# Variants of an antibody Fv against a bacterial KTSC domain-containing protein

The target was a bacterial KTSC domain-containing protein: MTDWVYVRSSAIRKVGYESASQRMYIDFNDSDPYYEFYGVPESVFKEFVNADSVGRYYHDYIKDQYDC

The starting Fv, numbered sequentially along each chain, was: VH: EVQLLESGGGLVQPGGSLRLSCAASGFTVSDYAMSWVRQAPGKGLEWVSSINSGSGATYYADSVKGRFTISRDNSKNTLYLQMNSLRAEDTAVYYCARAAMQRRRNVGPLAVWGQGTTVTVSS VL: QAVLTQPASLSASPGASASLTCTLRSGLNISHFVVYWYQQKPGSPPQYLLRYLTDSVKQQGSGVPSRFSGSKDASANAGILLISGLQSEDEADYYCMIRQILRIVFGGGTKLTVL

Structure prediction before any mutation:
């Protein structure tokens, strides 16, 4: 079951997470379909969606860190 | 043809410094996540540091954090590793590696490797 | 921090199969991670072989023979590199790797001897 969270970001519309598989999904405003990211701890997902700047968190902690 | 060529290795005393270079050809270095991976004589591979594509966020193994700095010079298409406060356990062959990238946002294997440059730290 | 454990050495005969294990420790589940495999021959840099998440999400490296394949053993919490139809040129060191929280983690490597 994927838990989707809508976020305030110019680049990202929503972020989904499946805790059983540790898969995260990002729906970027400029792309379709959404991107999958493997091996993402739930704590990272929670920090990401609750960050002061979701876009800055993405660039600092998600970009180039996880395979698809 | 995509190639990576490391240089700058040598013999240095404990506490000394070296800067390693990795000249890239066939691609733009800032478009890819780049890494340094080392291998002590007769030992396995150990990840040292990475720099992300684009923005250039940097990451370090605990064993080198505070002593080593990864950087790149886009005008020279070259990746660097500044190594300070060198110790005997830093003795290794240092490899430069380029990650494969998928759909511009996902990272894959370390797919391109240089031939390595040897750093020897001894008194 | 994650730890990947590989046996130090393994021997197998030409034409046989070798099964190289890469055990994930630290309370993490191997099923969540893409496991990457690299081959290294003496005096040369490592070369990427393949990556494996599941049977439907995997990728063979360019030019890597199909006799190299990846899998996982869930009960052992391990990634597996299978090399079938062993040839003398398969004698090498083999490393597994994962990506975990802003870092890259390699296993200690397995020396495969073909005799």

All structures and changes in binding described here were predicted, and none was measured.

## Heavy N52R + R103W

The first candidate, heavy N52R + R103W, was a poorer predicted binder than the start, which remained the working design. Heavy Asn52 had hydrogen-bonded to target Gln65 and the Lys63 backbone, while heavy Arg103 had bonded to the target Pro33 backbone and lain against Tyr35. Neither replacement could be placed reliably, so the cause remained uncertain.

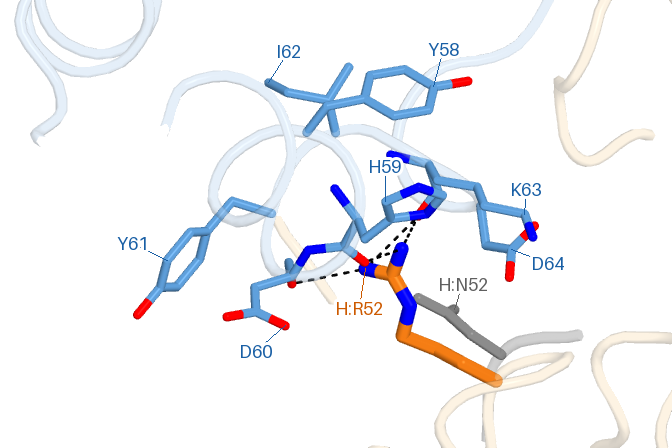
Heavy N52R near target Tyr58 to Asp64, with the old side chain gray, the new one orange and target residues blue. Throughout, dashed lines are the polar contacts of just the one model drawn; the description keeps to bonds found in a majority of the models.

## Light F33L

With light F33L, the modelled interaction got stronger, and the mutation was kept. In CDR-L1, phenylalanine had only grazed target Gly39, whereas leucine packed against it. The smaller, branched side chain may have fitted more closely against the backbone of this loop glycine.

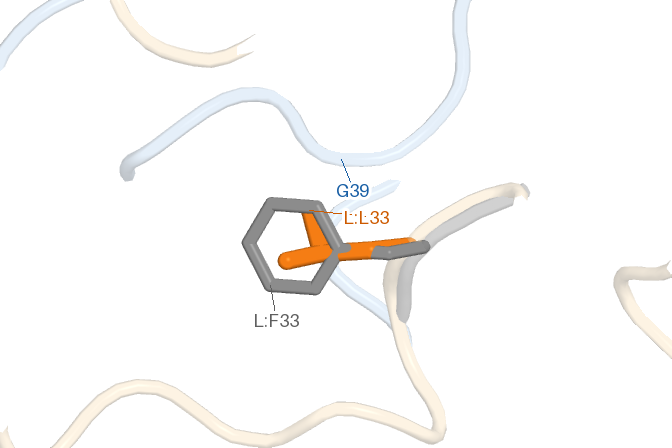
Light F33L beside target Gly39.

## Heavy N106D

Heavy N106D, in CDR-H3, was predicted to stabilize the complex and joined the working design. Asparagine had hydrogen-bonded to the backbone of target Glu36 and rested on Cys68; aspartate bonded to the Cys68 backbone instead. Heavy Arg105 gained packing on target Phe37, while heavy Gln102 and Arg103 lost contacts. The new arrangement apparently outweighed the cost of placing a negative charge near target Asp67.

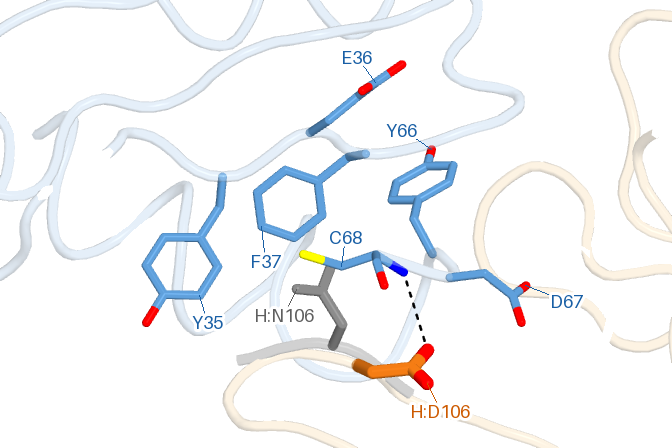
Heavy N106D with target Glu36, Phe37, Asp67 and Cys68.

## Heavy V107A + light Q100H

Predicted affinity was higher with heavy V107A + light Q100H, and both were carried forward. Heavy Val107 had packed on target Asp64, Tyr66 and Asp67. Alanine lay against Asp64, Gln65 and Tyr66 and added a main-chain hydrogen bond with Tyr66, suggesting that a smaller side chain let the backbones approach. Light residue 100, in CDR-L3, only brushed target Pro41 before and after. Neither mutation was tested alone, so the credit could not be divided.

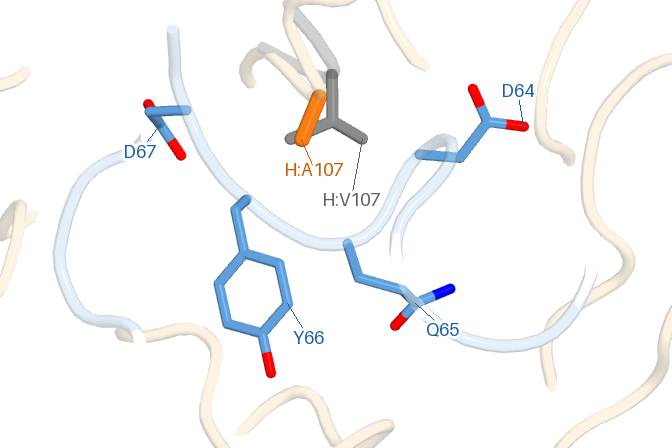
Heavy V107A against target Asp64 to Asp67.

## Heavy M101R

The heavy M101R candidate was superior by the score and became the working design. Neither side chain at this CDR-H3 position held a lasting contact with the target. Elsewhere, heavy Asn52 regained hydrogen bonds to target Lys63 and Gln65, and heavy Arg103 met target Cys68. Extra positive charge may have suited the acidic surface around target Asp64, but no direct contact explained the gain.

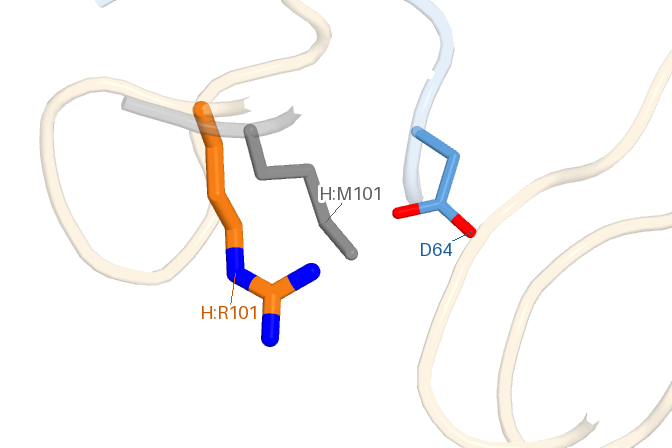
Heavy M101R and target Asp64.

## Heavy G108N

Heavy G108N made the modelled interaction much weaker and was discarded. The CDR-H3 glycine had lightly touched target Asp67, while asparagine found no stable partner. Heavy Asn52 and Ser53 lost their hydrogen bonds to target Lys63, and contacts along CDR-H3 rearranged. The loop may have needed glycine's small size or its unusual backbone freedom.

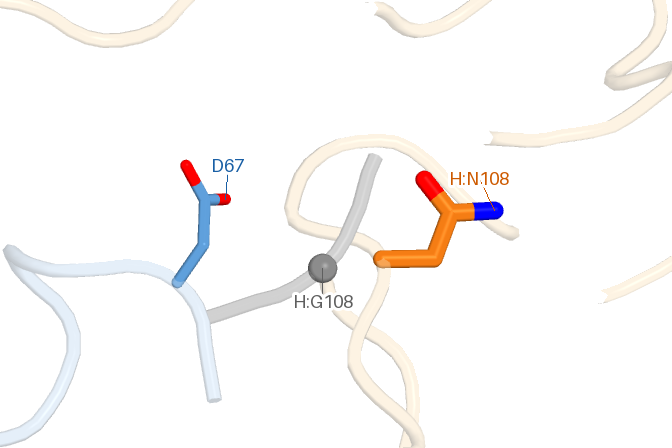
Heavy G108N and target Asp67.

## Heavy S55G

Predicted affinity was essentially unchanged by heavy S55G, so serine stayed. This CDR-H2 residue had only skimmed target His59 and Lys63, and glycine made no persistent contact. Heavy Asn52 also lost its hydrogen bonds to target Lys63 and Gln65, suggesting that these bonds contributed little by themselves.

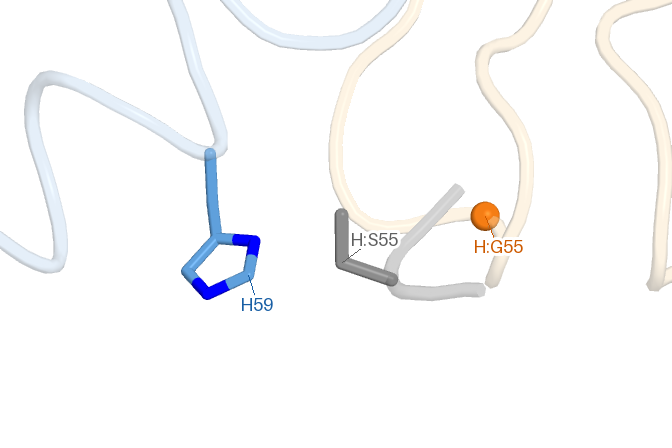
Heavy S55G and target His59.

## Heavy Y59R + light I101W

The pair heavy Y59R + light I101W was inferior by the score and was not adopted. In CDR-H2, arginine kept tyrosine's hydrogen bond to the target Asp60 backbone and added packing on Tyr61. In CDR-L3, tryptophan covered target Pro41, as isoleucine had, and also reached Val44. However, heavy Asn52 lost its packing on target Asp64, and heavy Ser53 its bond to target Lys63. The added contacts may have come at the expense of the existing fit, though neither mutation could be blamed individually.

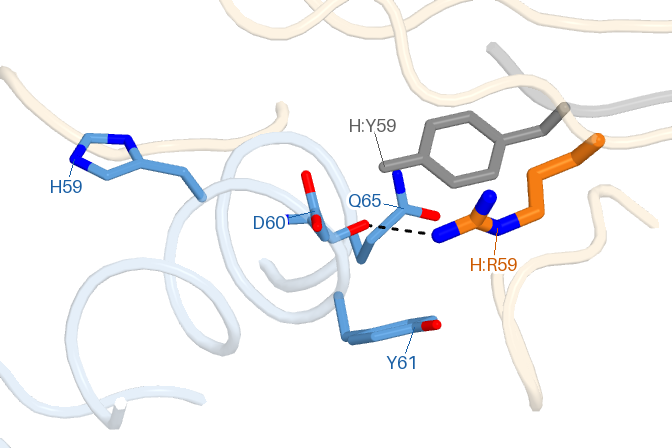
Heavy Y59R with target His59, Asp60, Tyr61 and Gln65.

## Heavy R104H + light R99N

Combining heavy R104H + light R99N gave a far poorer predicted binder, and both arginines were retained. Heavy Arg104 had formed a salt bridge with target Asp30, whereas the shorter, mostly neutral histidine merely grazed Tyr35 and Cys68. Light residue 99 stayed in marginal contact with target Gln65 and Asp67. Removing positive charge near an acidic surface was a plausible cause, but the separate effects were unresolved.

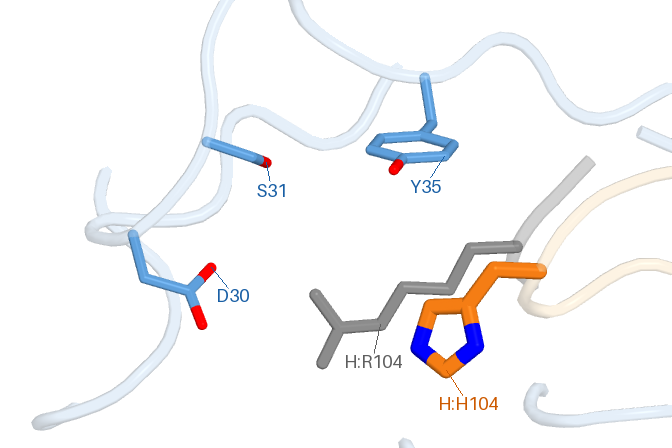
Heavy R104H with target Asp30, Ser31 and Tyr35.

## Heavy A107H

Heavy A107H was predicted to destabilize the complex greatly and was dropped. Histidine still packed on target Asp64 and bonded to the backbones of Asp64 and Cys68, but it gave up alanine's packing on Gln65 and Tyr66 and the main-chain bond with Tyr66. The ring was probably too bulky for that close approach.

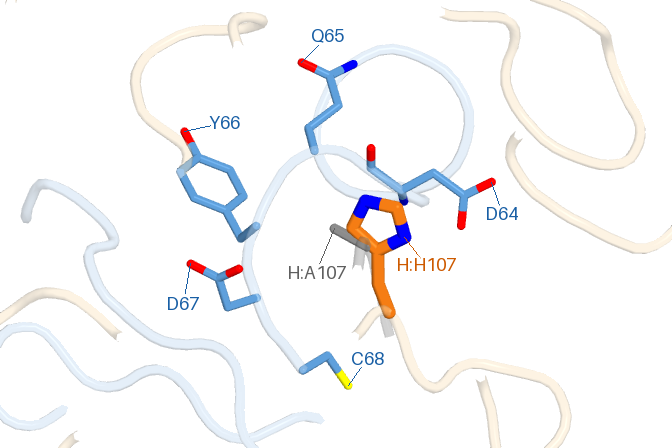
Heavy A107H against target Asp64 to Cys68.

## Light L102I

Light L102I was about equal by the score, leaving the working design as it was. Both isomers packed on target Tyr61 and Gln65, so this CDR-L3 site appeared indifferent to where the aliphatic side chain branched.

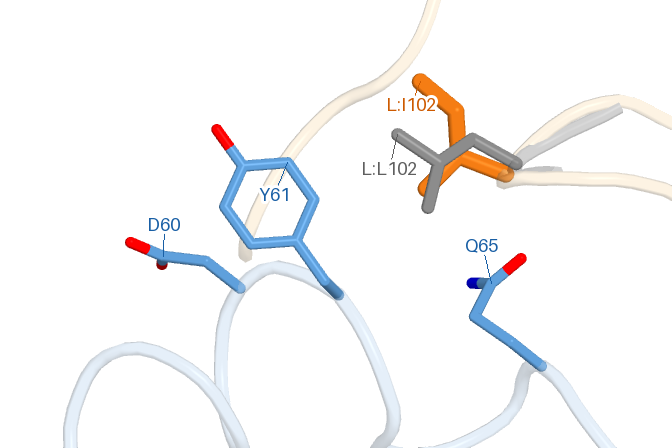
Light L102I with target Asp60, Tyr61 and Gln65.

## Heavy A107R

Predicted affinity was far lower with heavy A107R, and alanine was kept. Of alanine's contacts with target Asp64, Gln65 and Tyr66, arginine preserved only the packing on Asp64. The Fv shifted on the target, and heavy Asn52 and Ser53 lost hydrogen bonds. As with histidine, bulk seemed to be the problem, even with a charge complementary to the nearby aspartates.

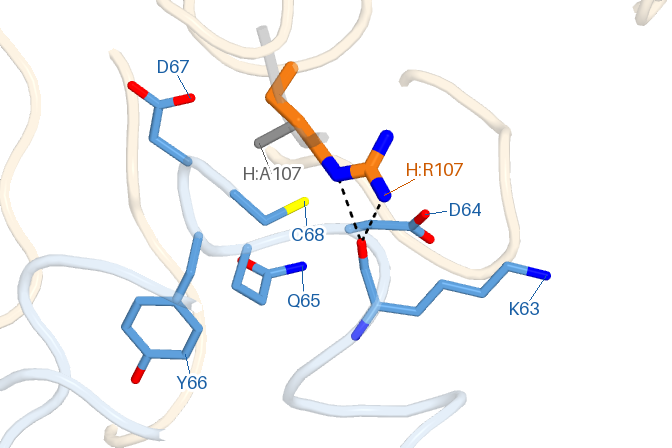
Heavy A107R against target Lys63 to Cys68.

## Heavy G108I

The heavy G108I candidate was markedly inferior by the score and was set aside. Glycine's faint contact with target Asp67 gave way to no steady contact, and heavy Ser53, Arg103 and Arg105 lost interactions. Since polar and hydrophobic replacements both fared badly, space or backbone geometry probably mattered more here than polarity.

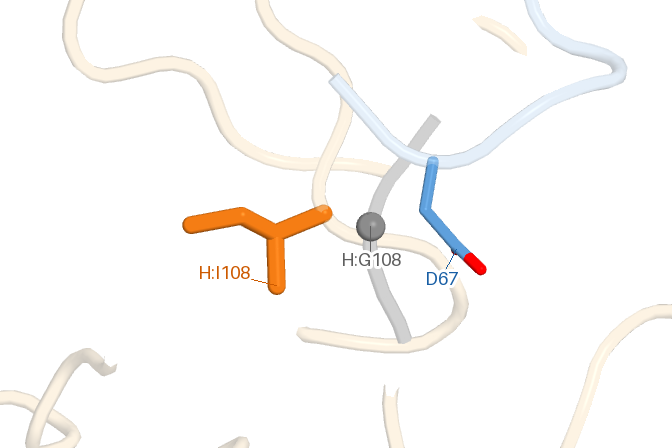
Heavy G108I and target Asp67.

## Light Y36T

The modelled interaction was about as strong with light Y36T, which was not carried forward. The CDR-L1 tyrosine had hydrogen-bonded to target Asp67, which threonine scarcely reached. Either that bond was dispensable, or new hydrogen bonds from heavy Arg103 and Ala107 to the target backbone compensated.

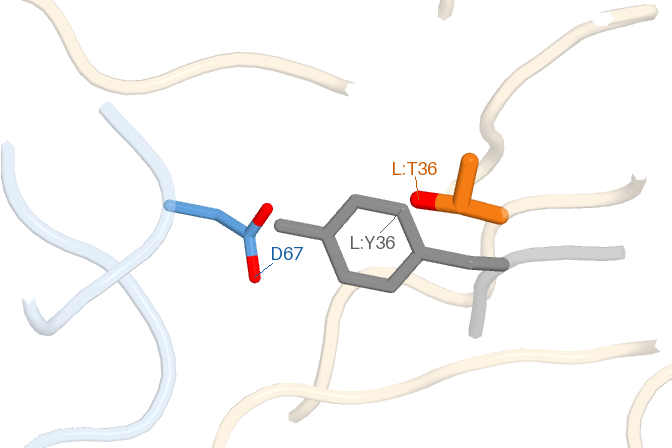
Light Y36T and target Asp67.

## Light H32T

Light H32T gave a comparable predicted binder, and histidine remained. Threonine lost the contacts with target Ala20 but preserved packing on Ser21 and Gln22, the hydrogen bond to Gln22 and the main-chain bond with Gly39. A small polar residue thus seemed sufficient at this CDR-L1 position.

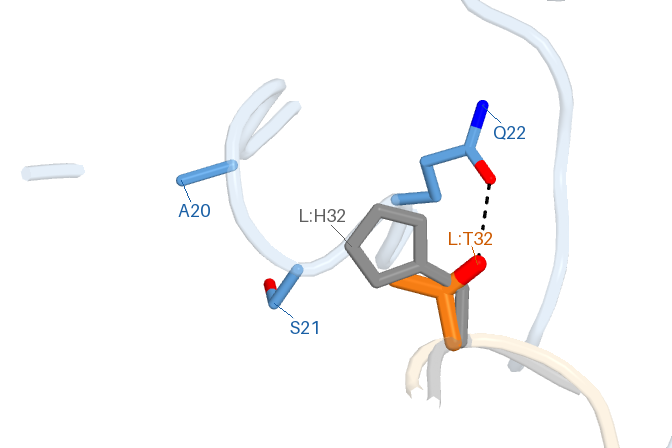
Light H32T with target Ala20, Ser21 and Gln22.

## Heavy R105M

With heavy R105M, the modelled interaction got weaker, so arginine was retained. Methionine preserved the packing on target Phe28, Tyr35 and Phe37 and also reached Cys68, but it could not form the salt bridge with Asp30. Arginine probably suited this site because its long chain could lie against the aromatic rings while its charged tip met the carboxylate.

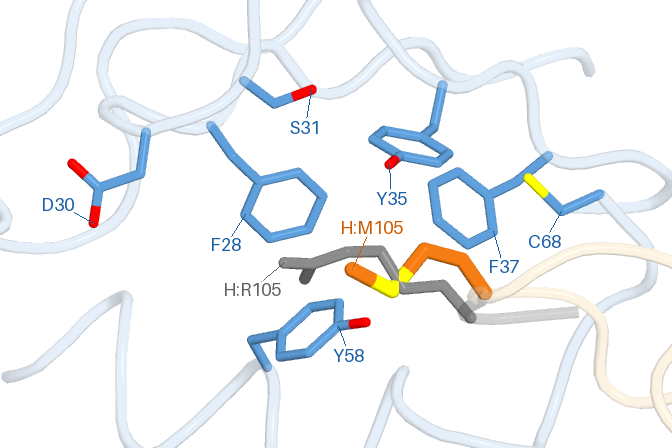
Heavy R105M with target Phe28, Asp30, Tyr35, Phe37 and Cys68.

## Heavy M101R + N106D + V107A with light F33L + Q100H

The best design overall combined heavy M101R + N106D + V107A with light F33L + Q100H. It was a far better predicted binder than the start, and its interface was modelled with confidence.

Its sequence was: VH: EVQLLESGGGLVQPGGSLRLSCAASGFTVSDYAMSWVRQAPGKGLEWVSSINSGSGATYYADSVKGRFTISRDNSKNTLYLQMNSLRAEDTAVYYCARAARQRRRDAGPLAVWGQGTTVTVSS VL: QAVLTQPASLSASPGASASLTCTLRSGLNISHLVVYWYQQKPGSPPQYLLRYLTDSVKQQGSGVPSRFSGSKDASANAGILLISGLQSEDEADYYCMIRHILRIVFGGGTKLTVL

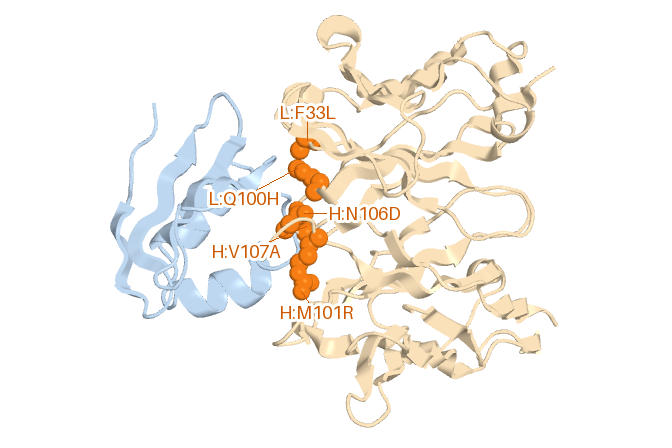
The whole final complex, with the target pale blue, the binder pale orange and side chains that differ from the start as orange spheres.

The predictions favored a binder whose CDR-H3 lay close along the target loop from Asp64 to Cys68. That meant aspartate at heavy 106 bonding to the target backbone, a small residue such as alanine at heavy 107, and glycine at heavy 108. They also favored arginine at heavy 105, spanning the target's aromatic patch and Asp30, and at heavy 101, despite its lack of steady contact. Heavy Arg104 and light Arg99 were supported only as a pair.

Around this core, heavy Asn52, Ser53 and Tyr59 supplied hydrogen bonds along target Asp60 to Gln65, and light Arg51 paired with target Asp67. Aliphatic light-chain residues covered target Tyr38, Gly39, Pro41 and Tyr61, with leucine preferred over phenylalanine at light 33. Heavy 55 and light 32, 36 and 102 each tolerated the one replacement tried.

The predictions argued against bulk at heavy 107 or 108 and against removing the arginines that faced target Asp30. Larger side chains introduced in pairs, at heavy 52 and 103 or at heavy 59 and light 101, were also disfavored. Positive charge appeared to help only where it left the close backbone fit intact.